Student: The target is an acyltransferase from Cyanophyceae, possibly just one domain of it, and the binder is a 67-residue minibinder.

Target sequence: MKNRIINLLLPMIFGSRFAEFNITASTKLAFWRIQGGKKCVLKVGDFSTVRAFLSFEKSQSEITIGRQTYIGKCHLITSTRIFVGNNVLISWGVTIVDHDSHSISYSQRTQDIFDWKNGSKNWSNVVCKPIHISDKVWIGFNVIILKGVTIGEGAIVGAGSVVTKDVPAWTIVAGNPAKAIREIPENER

Starting design: SDDEDEENLDAVAARALAFARENLGGTPQALLAALAILFAPRSPEVGDFFRNFVRDNYPDDYDKFLA

This is the structural model for those sequences.
């Protein structure tokens, strides 16, 4: 893996906006797809490729991506925290979102459209829960991962699935909502 | 494709550095302007990113190099 010359400029471009902007010389980052970031944290480890749109919707939200991880053209949308470990494969068309966007209560969400027009969303009634994608996970294309989910080490999420609950380590899940199909045998770990 | 354009980013960045030093001066802002110019025909998304960044953060340099 070779160092990218353009990475030398990225701290200058993003450093005043982000509370922490930490990438390595070997990171391949689609930096033109980053949205938001005021007082936010982005960390990307060695030899990782991130082609995704990274959307920081709340101040102080965080995305951390480990080393030797590939994230295709997809969406990571954070209002609290998204963690992606090492040696992870995330295919294209995936959506990872750590919040409900709006309250299920109509009386609580009724003002949201007007608040957006004024550039100030009220987050106090929006449920936000961090997402954790452990090492060695494989997420198929067009998967949706919802708030508060932990995906265990080595798990596989079948394409088109909607993950609403934690996925155990070394387990293949699929469907909407995603359910366990089978455990990955020890000799295939 | 997006993958091929992203693989070529370092080659364009190296040329932008040379272009800025030879034609625009050696300031960081000149390099950002050069990136906007050189990426525009190769990857309009990347070119627009740099153009908008210079416009929003360095309006004098935007007027000088990119307007």
């Amino acid at each position: 893996m070779k160092n990218r010359i353009i990475n030398l400029l990225l701290p200058m471009i993003f450093g005043s906006r982000f509370a922490e902007f930490n990438i390595t010389a070997s990171t391949k980052l689609a930096f033109w797809r980053i949205q938001g970031g005021k007082k936010c944290v982005l960390k990307v480890g060695d030899f990782s490729t991130v082609r995704a749109f990274l959307s920081f919707e709340k101040s102080q939200s965080e995305i951390t991506i480990g080393r030797q991880t590939y994230i295709g053209k997809c969406h990571l949308i954070t209002s609290t925290r998204i963690f992606v470990g090492n040696n992870v494969l995330i295919s294209w068309g995936v959506t990872i979102v750590d919040h409900d966007s709006h309250s299920i209560s109509y009386s609580q969400r009724t003002q949201d459209i007007f608040d957006w027009k004024n550039g100030s969303k009220n987050w106090s009634n929006v449920v936000c829960k961090p997402i954790h994608i452990s090492d060695k996970v494989w997420i198929g294309f067009n998967v949706i991962i919802l708030k508060g989910v932990t995906i265990g080490e080595g798990a596989i999420v079948g394409a088109g699935s909607v993950v609403t609950k934690d996925v155990p380590a070394w387990t293949i899940v699929a469907g909407n909502p995603a359910k366990a199909i089978r455990e990955i045998p020890e000799n295939e770990r | 494709s997006d993958d091929e354009d992203e693989e070529n980013l370092d080659a364009v960045a190296a040329r932008a550095l040379a272009f800025a030093r030879e034609n625009l001066g050696g300031t960081p802002q000149a390099l950002l302007a050069a990136l906007a110019i050189l990426f525009a025909p190769r990857s309009p998304e990347v070119g627009d990113f740099f153009r908008n960044f210079v416009r929003d953060n360095y309006p004098d340099d935007y007027d000088k190099f990119l307007a």

How does this design sit on the target?

Tutor: Its first three helices cover a hydrophobic patch formed by the target's Ile5, Ile6, Leu9, Met12, Ile13, Phe14, Phe31 and Trp32. The binder's Phe49 lies against Ile13, Phe14, Phe31 and Trp32, with its Val46, Phe50 and Phe53 alongside. At the edge, the binder's Asp2, Asp3, Glu6 and Glu45 form salt bridges with the target's Arg33 or Arg51. All structures and binding effects here are computed, not measured, and may be mistaken.

Student: What happens with Ala13 to Thr in the binder?

Tutor: Predicted binding is essentially unchanged. Alanine touches the target's Ile6, and the larger threonine also reaches Ile5, while the binder's Leu9 picks up the target's Ile6 and Phe31. The added contact brings no clear benefit, so Ala13 stays.

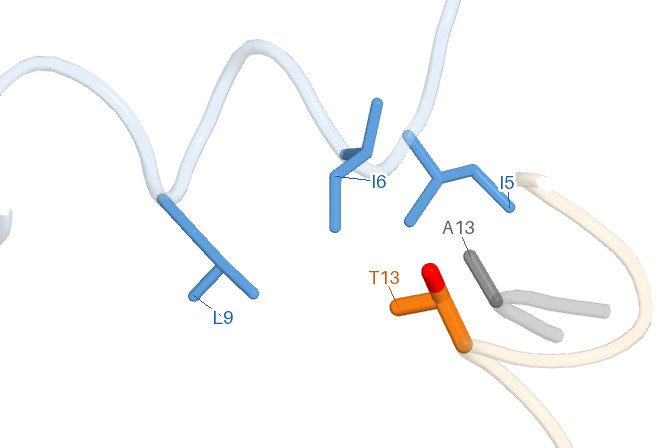
Ala13 to Thr beside the target's Ile5, Ile6 and Leu9, with the old side chain gray, the new one orange and the target's residues blue. These views use one predicted model apiece and draw its polar contacts as dashes; a bond that most other predictions lack is treated as absent in the text.

Student: And Val46 to Ile?

Tutor: That is expected to be a stronger binder. Both side chains rest against the target's Trp32. Isoleucine keeps valine's branched shape and adds a carbon, which probably fills the space beside the ring more snugly. This becomes the best design so far.

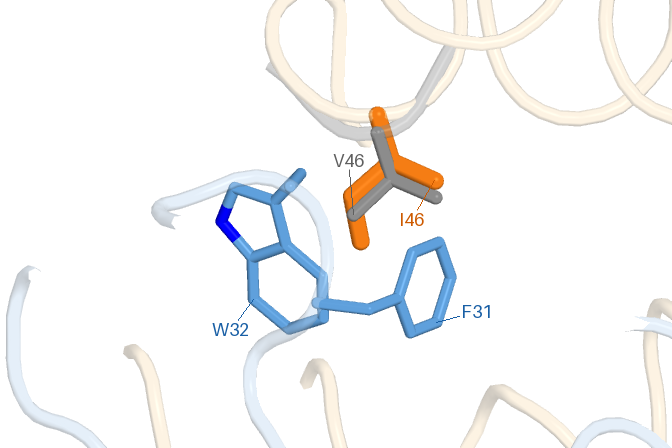
Val46 to Ile with the target's Phe31 and Trp32.

Student: What about Asp3 to Glu, Asp10 to His and Leu35 to Ala together?

Tutor: Predicted binding is far weaker, and no reliable placement emerges. Previously, Asp3 pairs with the target's Arg51, Asp10 meets Arg4 and hydrogen-bonds to the backbone of Ile5, and Leu35 touches Ile6. Losing an acid near an arginine or shrinking a hydrophobic side chain could each hurt, but their effects cannot be separated.

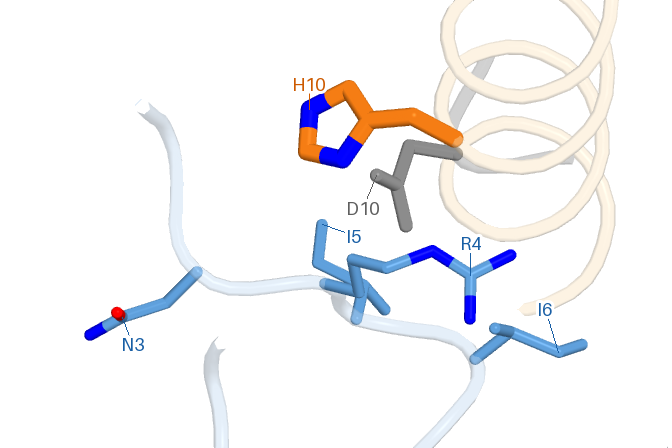
Asp10 to His near the target's Asn3, Arg4, Ile5 and Ile6.

Student: Suppose Glu45 goes to Asn and Ile46 to Thr.

Tutor: The candidate is far inferior by the score. Both original residues lie against the target's Trp32, whereas the variant has no trustworthy pose. Shorter, polar replacements plausibly cover that large ring poorly, though either could be responsible.

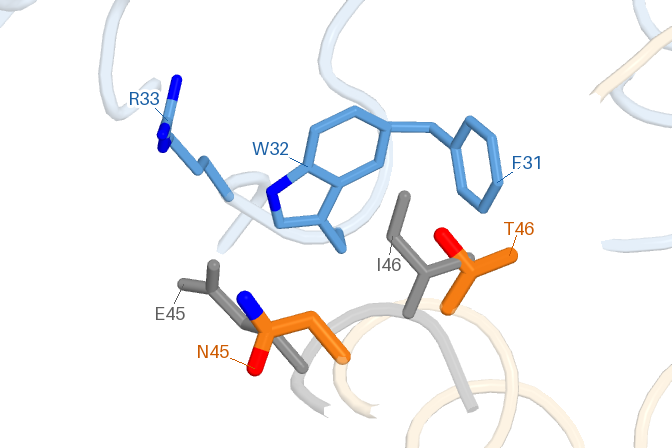
Ile46 to Thr and Glu45 to Asn by the target's Phe31, Trp32 and Arg33.

Student: How does Gln29 to Pro fare?

Tutor: It is expected to be a much weaker binder, and its position on the target becomes uncertain. Gln29 makes no lasting target contact, so contacts don't explain this. A proline directly after the binder's Pro28 may disturb the start of the second helix.

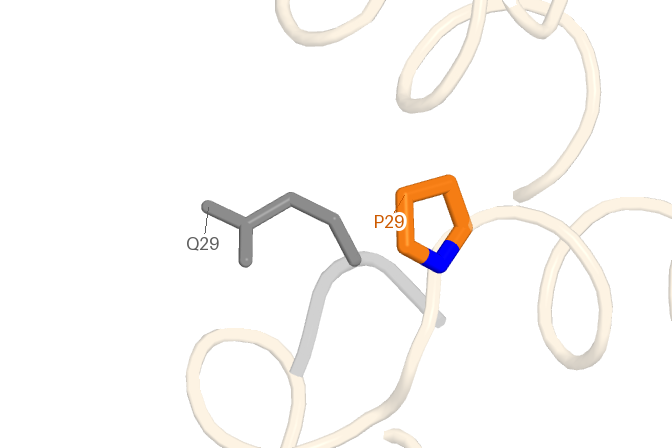
Gln29 to Pro, laid onto the earlier design's pose, with no target residue near enough to draw.

Student: Next come Leu9 to Ile and Pro28 to Leu.

Tutor: Predicted binding is stronger, and both are carried forward. The binder's residue 9 keeps the target's Trp32 and trades Arg4 for Ile6, a more hydrophobic partner, while residue 28 stays on Met12. Elsewhere, the binder's Glu45 gains a hydrogen bond to Trp32 and its Ile46 reaches Phe31, though its Asp2 loses a salt bridge to Lys73. A closer hydrophobic fit is plausible, but neither substitution can take sole credit.

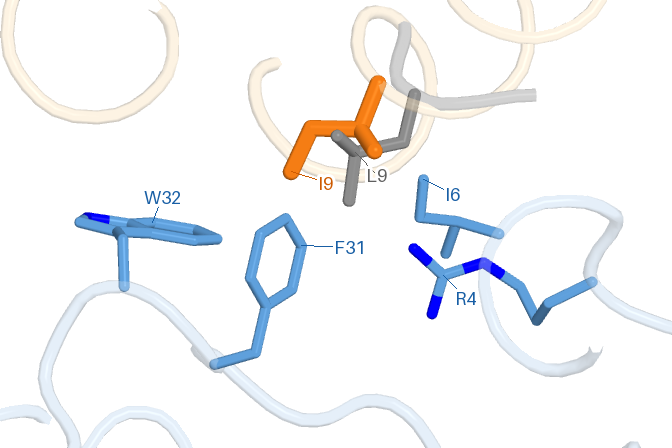
Leu9 to Ile among the target's Arg4, Ile6, Phe31 and Trp32.

Student: What do Leu28 to Gln, Glu45 to Gln and Phe50 to Trp do?

Tutor: They make a far inferior candidate by the score, with no dependable pose. In the best design so far, Leu28 touches the target's Met12, Glu45 hydrogen-bonds to Trp32, and Phe50 nestles against Ile6, Ile13 and Phe31. Tryptophan may be too bulky there, or either glutamine may suit its partner less well.

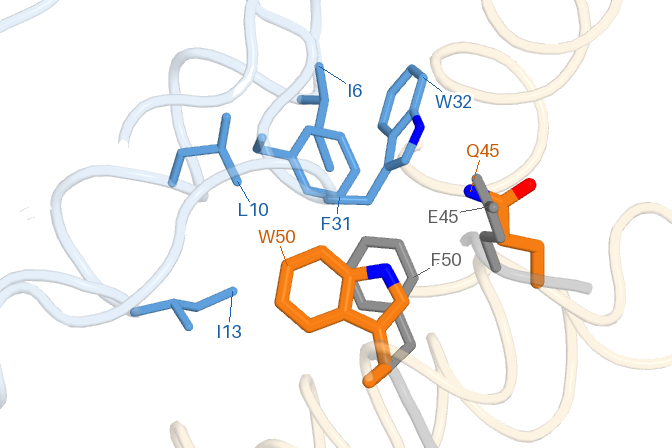
Phe50 to Trp and Glu45 to Gln with the target's Ile6, Leu10, Ile13, Phe31 and Trp32.

Student: And Glu4 to Leu, Phe19 to Tyr and Asp60 to Lys?

Tutor: This candidate is superior by the score and becomes the best design so far. None of these positions touches the target consistently, before or after. The binder even loses the contacts of its Asp2 with Arg51 and its Leu32 with Ile13. The interface doesn't account for the gain; an effect on the binder's fold or charge is only a guess.

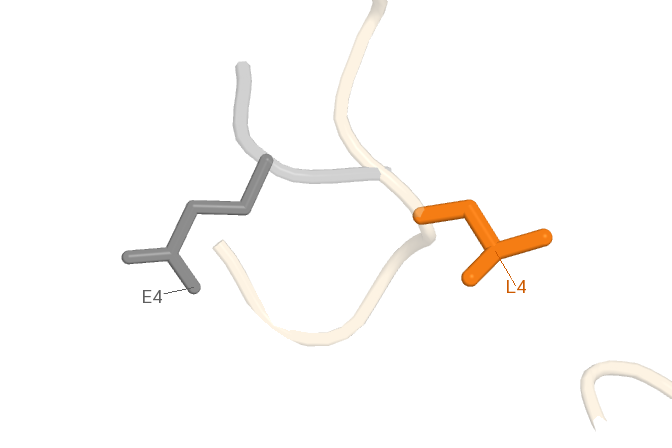
Glu4 to Leu, with the old binder laid onto the new pose and no target residue close enough to show.

Student: Does Asn23 to His change anything?

Tutor: Predicted binding stays about level. Neither side chain settles against the target, which probably explains the indifference, and Asn23 remains.

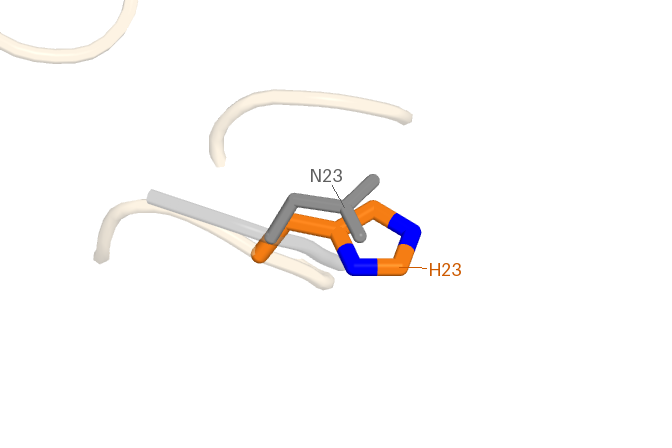
Asn23 to His, with no target residue within drawing distance.

Student: What about Gln29 to Pro with Leu32 to Phe and Ala33 to Val?

Tutor: By the score it is roughly a tie, so none is kept. Leu32 touches the target's Met12, and phenylalanine extends to Leu9 and Ile13 as well. Positions 29 and 33 stay off the interface. Pro29 is tolerated this time, perhaps because residue 28 is now leucine, although other substitutions also differ.

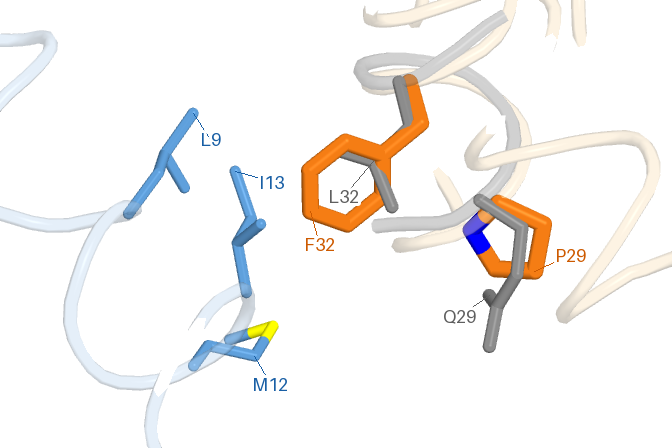
Leu32 to Phe and Gln29 to Pro, with the target's Leu9, Met12 and Ile13.

Student: And Ala18 to Glu with Leu32 to Phe?

Tutor: It is expected to bind about as well as the best design so far, which stands. Residue 18 has no regular target partner in either form, and Phe32 exchanges the target's Met12 for Leu9 and Ile13.

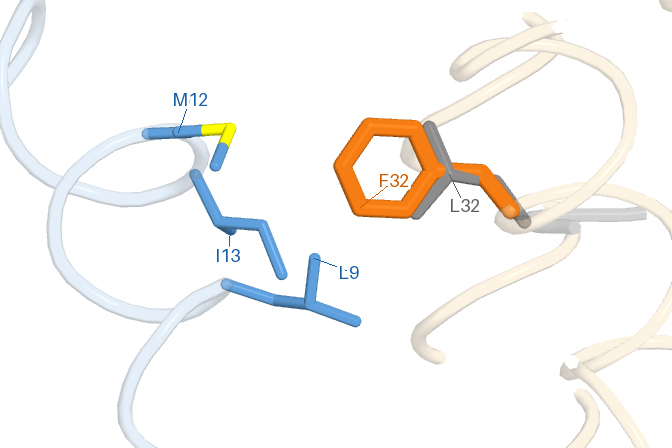
Leu32 to Phe near the target's Leu9, Met12 and Ile13.

Student: What does Leu32 to Phe do alone?

Tutor: Again, predicted binding hardly moves, and Leu32 stays. The ring leaves the target's Met12 for Leu9 and Ile13, apparently swapping one hydrophobic contact surface for another of similar worth.

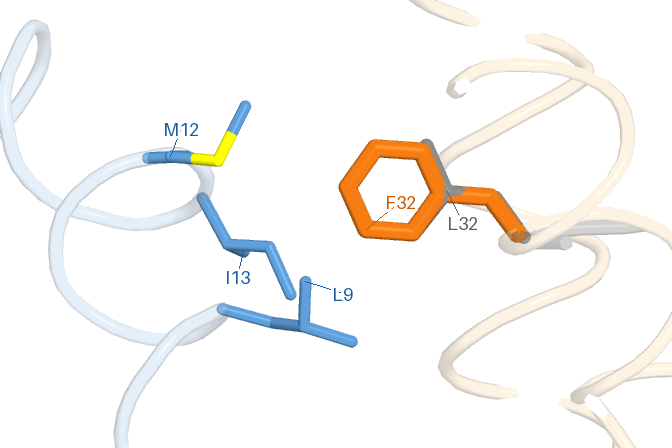
Leu32 to Phe as a lone substitution, beside the target's Leu9, Met12 and Ile13.

Student: How about Ile46 to Leu and Phe49 to Ile?

Tutor: Predicted binding is much weaker. Residue 46 keeps the target's Phe31 and Trp32, but Ile49 holds only those aromatics, losing the reach of Phe49 to Ile13 and Phe14. The binder's Phe50 gains Ile13, while its Ala13 loses Ile5. The missing ring is the likelier cause, since it spans the patch, but Leu46 may contribute.

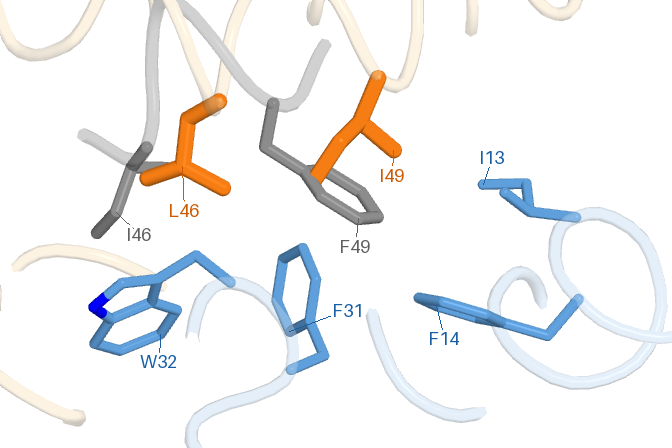
Phe49 to Ile and Ile46 to Leu against the target's Ile13, Phe14, Phe31 and Trp32.

Student: And Leu35 to Met with Phe50 to Val?

Tutor: That should be a far weaker binder by the prediction, which finds no convincing way to dock it. Leu35 only grazes the target's Ile6 and Leu9, while Phe50 rests on Phe31. Valine could leave a hollow, and methionine could unsettle the binder's own packing; the pair doesn't tell us which matters.

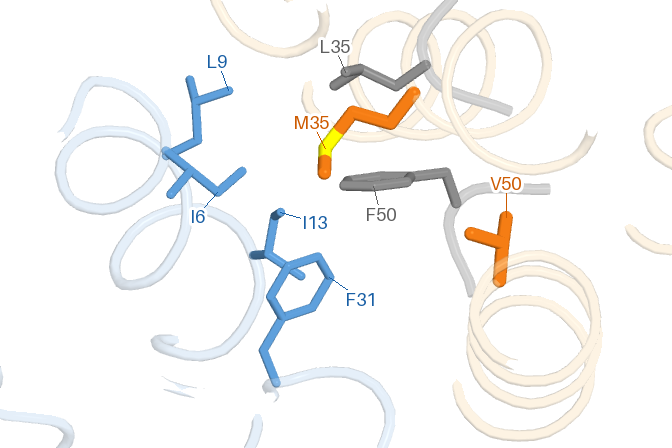
Leu35 to Met and Phe50 to Val near the target's Ile6, Leu9, Ile13 and Phe31.

Student: What follows from Asp2 to Asn and Glu7 to Gln?

Tutor: The candidate is comparable by the score and is not adopted. Residue 2 gives up a salt bridge with the target's Lys73 and leans on Arg51, while residue 7 brushes Trp32 instead of Lys2. The binder's Leu4 gains the target's Lys28, Leu29 and Ala30, as its Glu6 loses Lys28. This end seems able to rearrange at little cost.

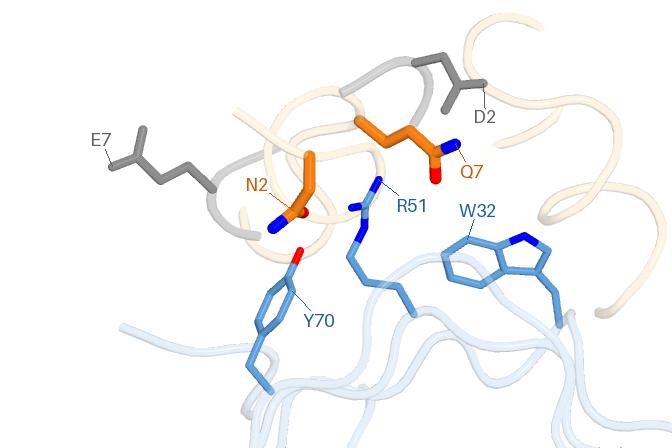
Asp2 to Asn and Glu7 to Gln by the target's Trp32, Arg51 and Tyr70, with the old binder laid onto the new pose.

Student: What about Asn8 to Gln with Leu32 to Phe?

Tutor: Predicted binding is stronger, making this the best design so far. Phe32 again moves from the target's Met12 to Leu9 and Ile13, and residue 8 has no stable target contact either way. Because Phe32 alone makes no clear difference, the gain seems to need Gln8, by itself or in combination. Glutamine generally favors helices more than asparagine does, so it may steady the first helix.

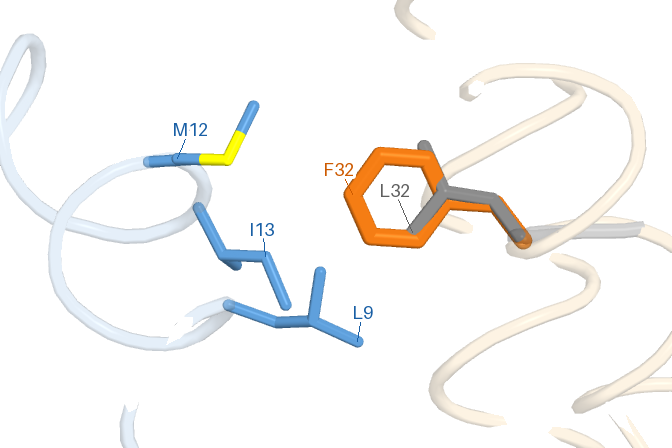
Leu32 to Phe alongside the target's Leu9, Met12 and Ile13.

Student: And Leu31 to Met?

Tutor: It is expected to be a far weaker binder, and the pose becomes unreliable. Leu31 sits against the target's Leu9. Methionine is hydrophobic too, but unbranched and more flexible, so leucine's shape probably matters, for that contact or for the binder's own core.

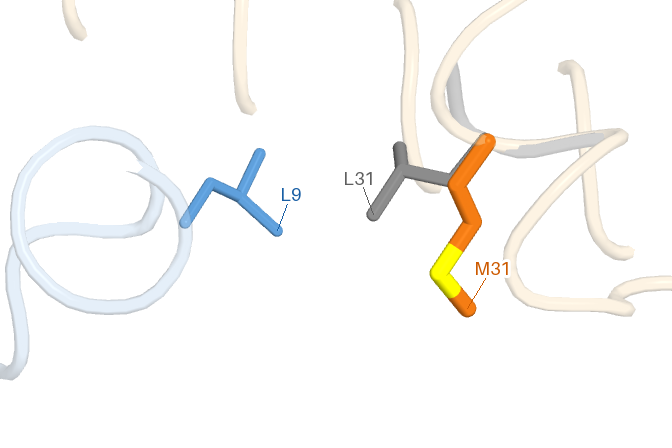
Leu31 to Met, laid onto the earlier design's pose, beside the target's Leu9.

Student: What happens with Ile37 to Glu and Asp48 to Arg?

Tutor: The result is inferior by the score, so both are dropped. Neither position keeps up contact with the target, before or after, leaving the loss unexplained by the interface. Putting a charge in place of isoleucine might strain the binder's fold.

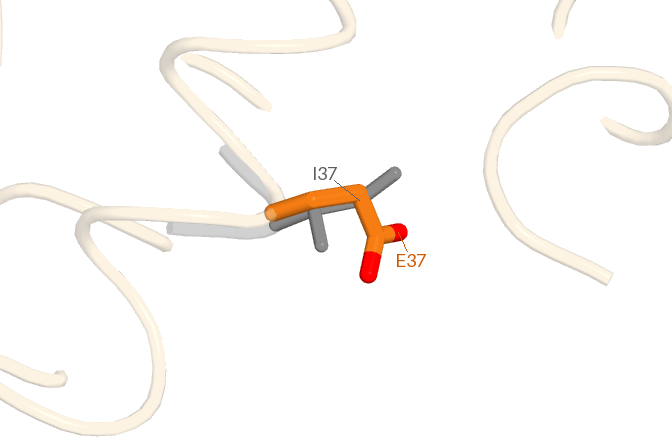
Ile37 to Glu, with no target residue near enough to appear.

Student: Which design is best overall?

Tutor: The one carrying Glu4 to Leu, Asn8 to Gln, Leu9 to Ile, Phe19 to Tyr, Pro28 to Leu, Leu32 to Phe, Val46 to Ile and Asp60 to Lys. Its predicted binding is far stronger than the starting design's, and its interface is modelled with confidence.

Final design: SDDLDEEQIDAVAARALAYARENLGGTLQALFAALAILFAPRSPEIGDFFRNFVRDNYPKDYDKFLA

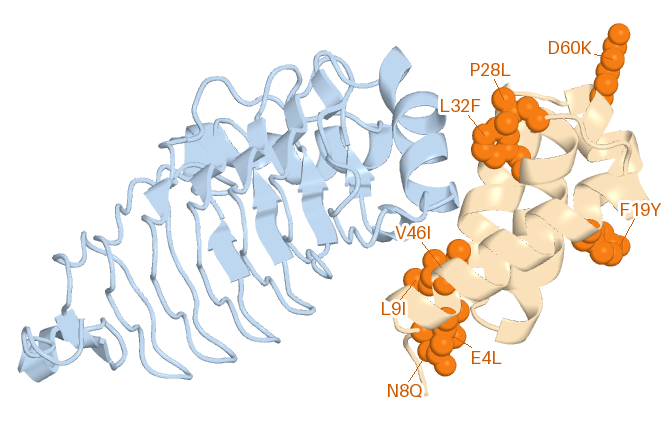
The whole final complex, with the target pale blue, the binder pale orange and side chains that differ from the start as orange spheres.

Student: So what does this target want from a binder?

Tutor: The predictions favor well-fitted hydrophobic side chains across its patch. That means isoleucines at binder positions 9 and 46 against the target's Trp32, and phenylalanines at 49, 50 and 53 over its Ile13, Phe14 and Phe31. Leucines at 28 and 31 meet the target's Met12 and Leu9, and position 32 accepts leucine or phenylalanine. At the rim, the binder's Asp3 pairs with the target's Arg33 and Lys73, its Glu6 with Arg51 and its Asp10 with Arg4, whereas its Asp2 appears dispensable.

They disfavor methionine at 31 and, at least in the combinations tried, polar replacements at 28, 45 and 46, shrinking Phe49 or resizing Phe50. Proline at 29 is risky next to Pro28. Extra contacts alone don't assure stronger predicted binding, and positions away from the interface can shift it in either direction.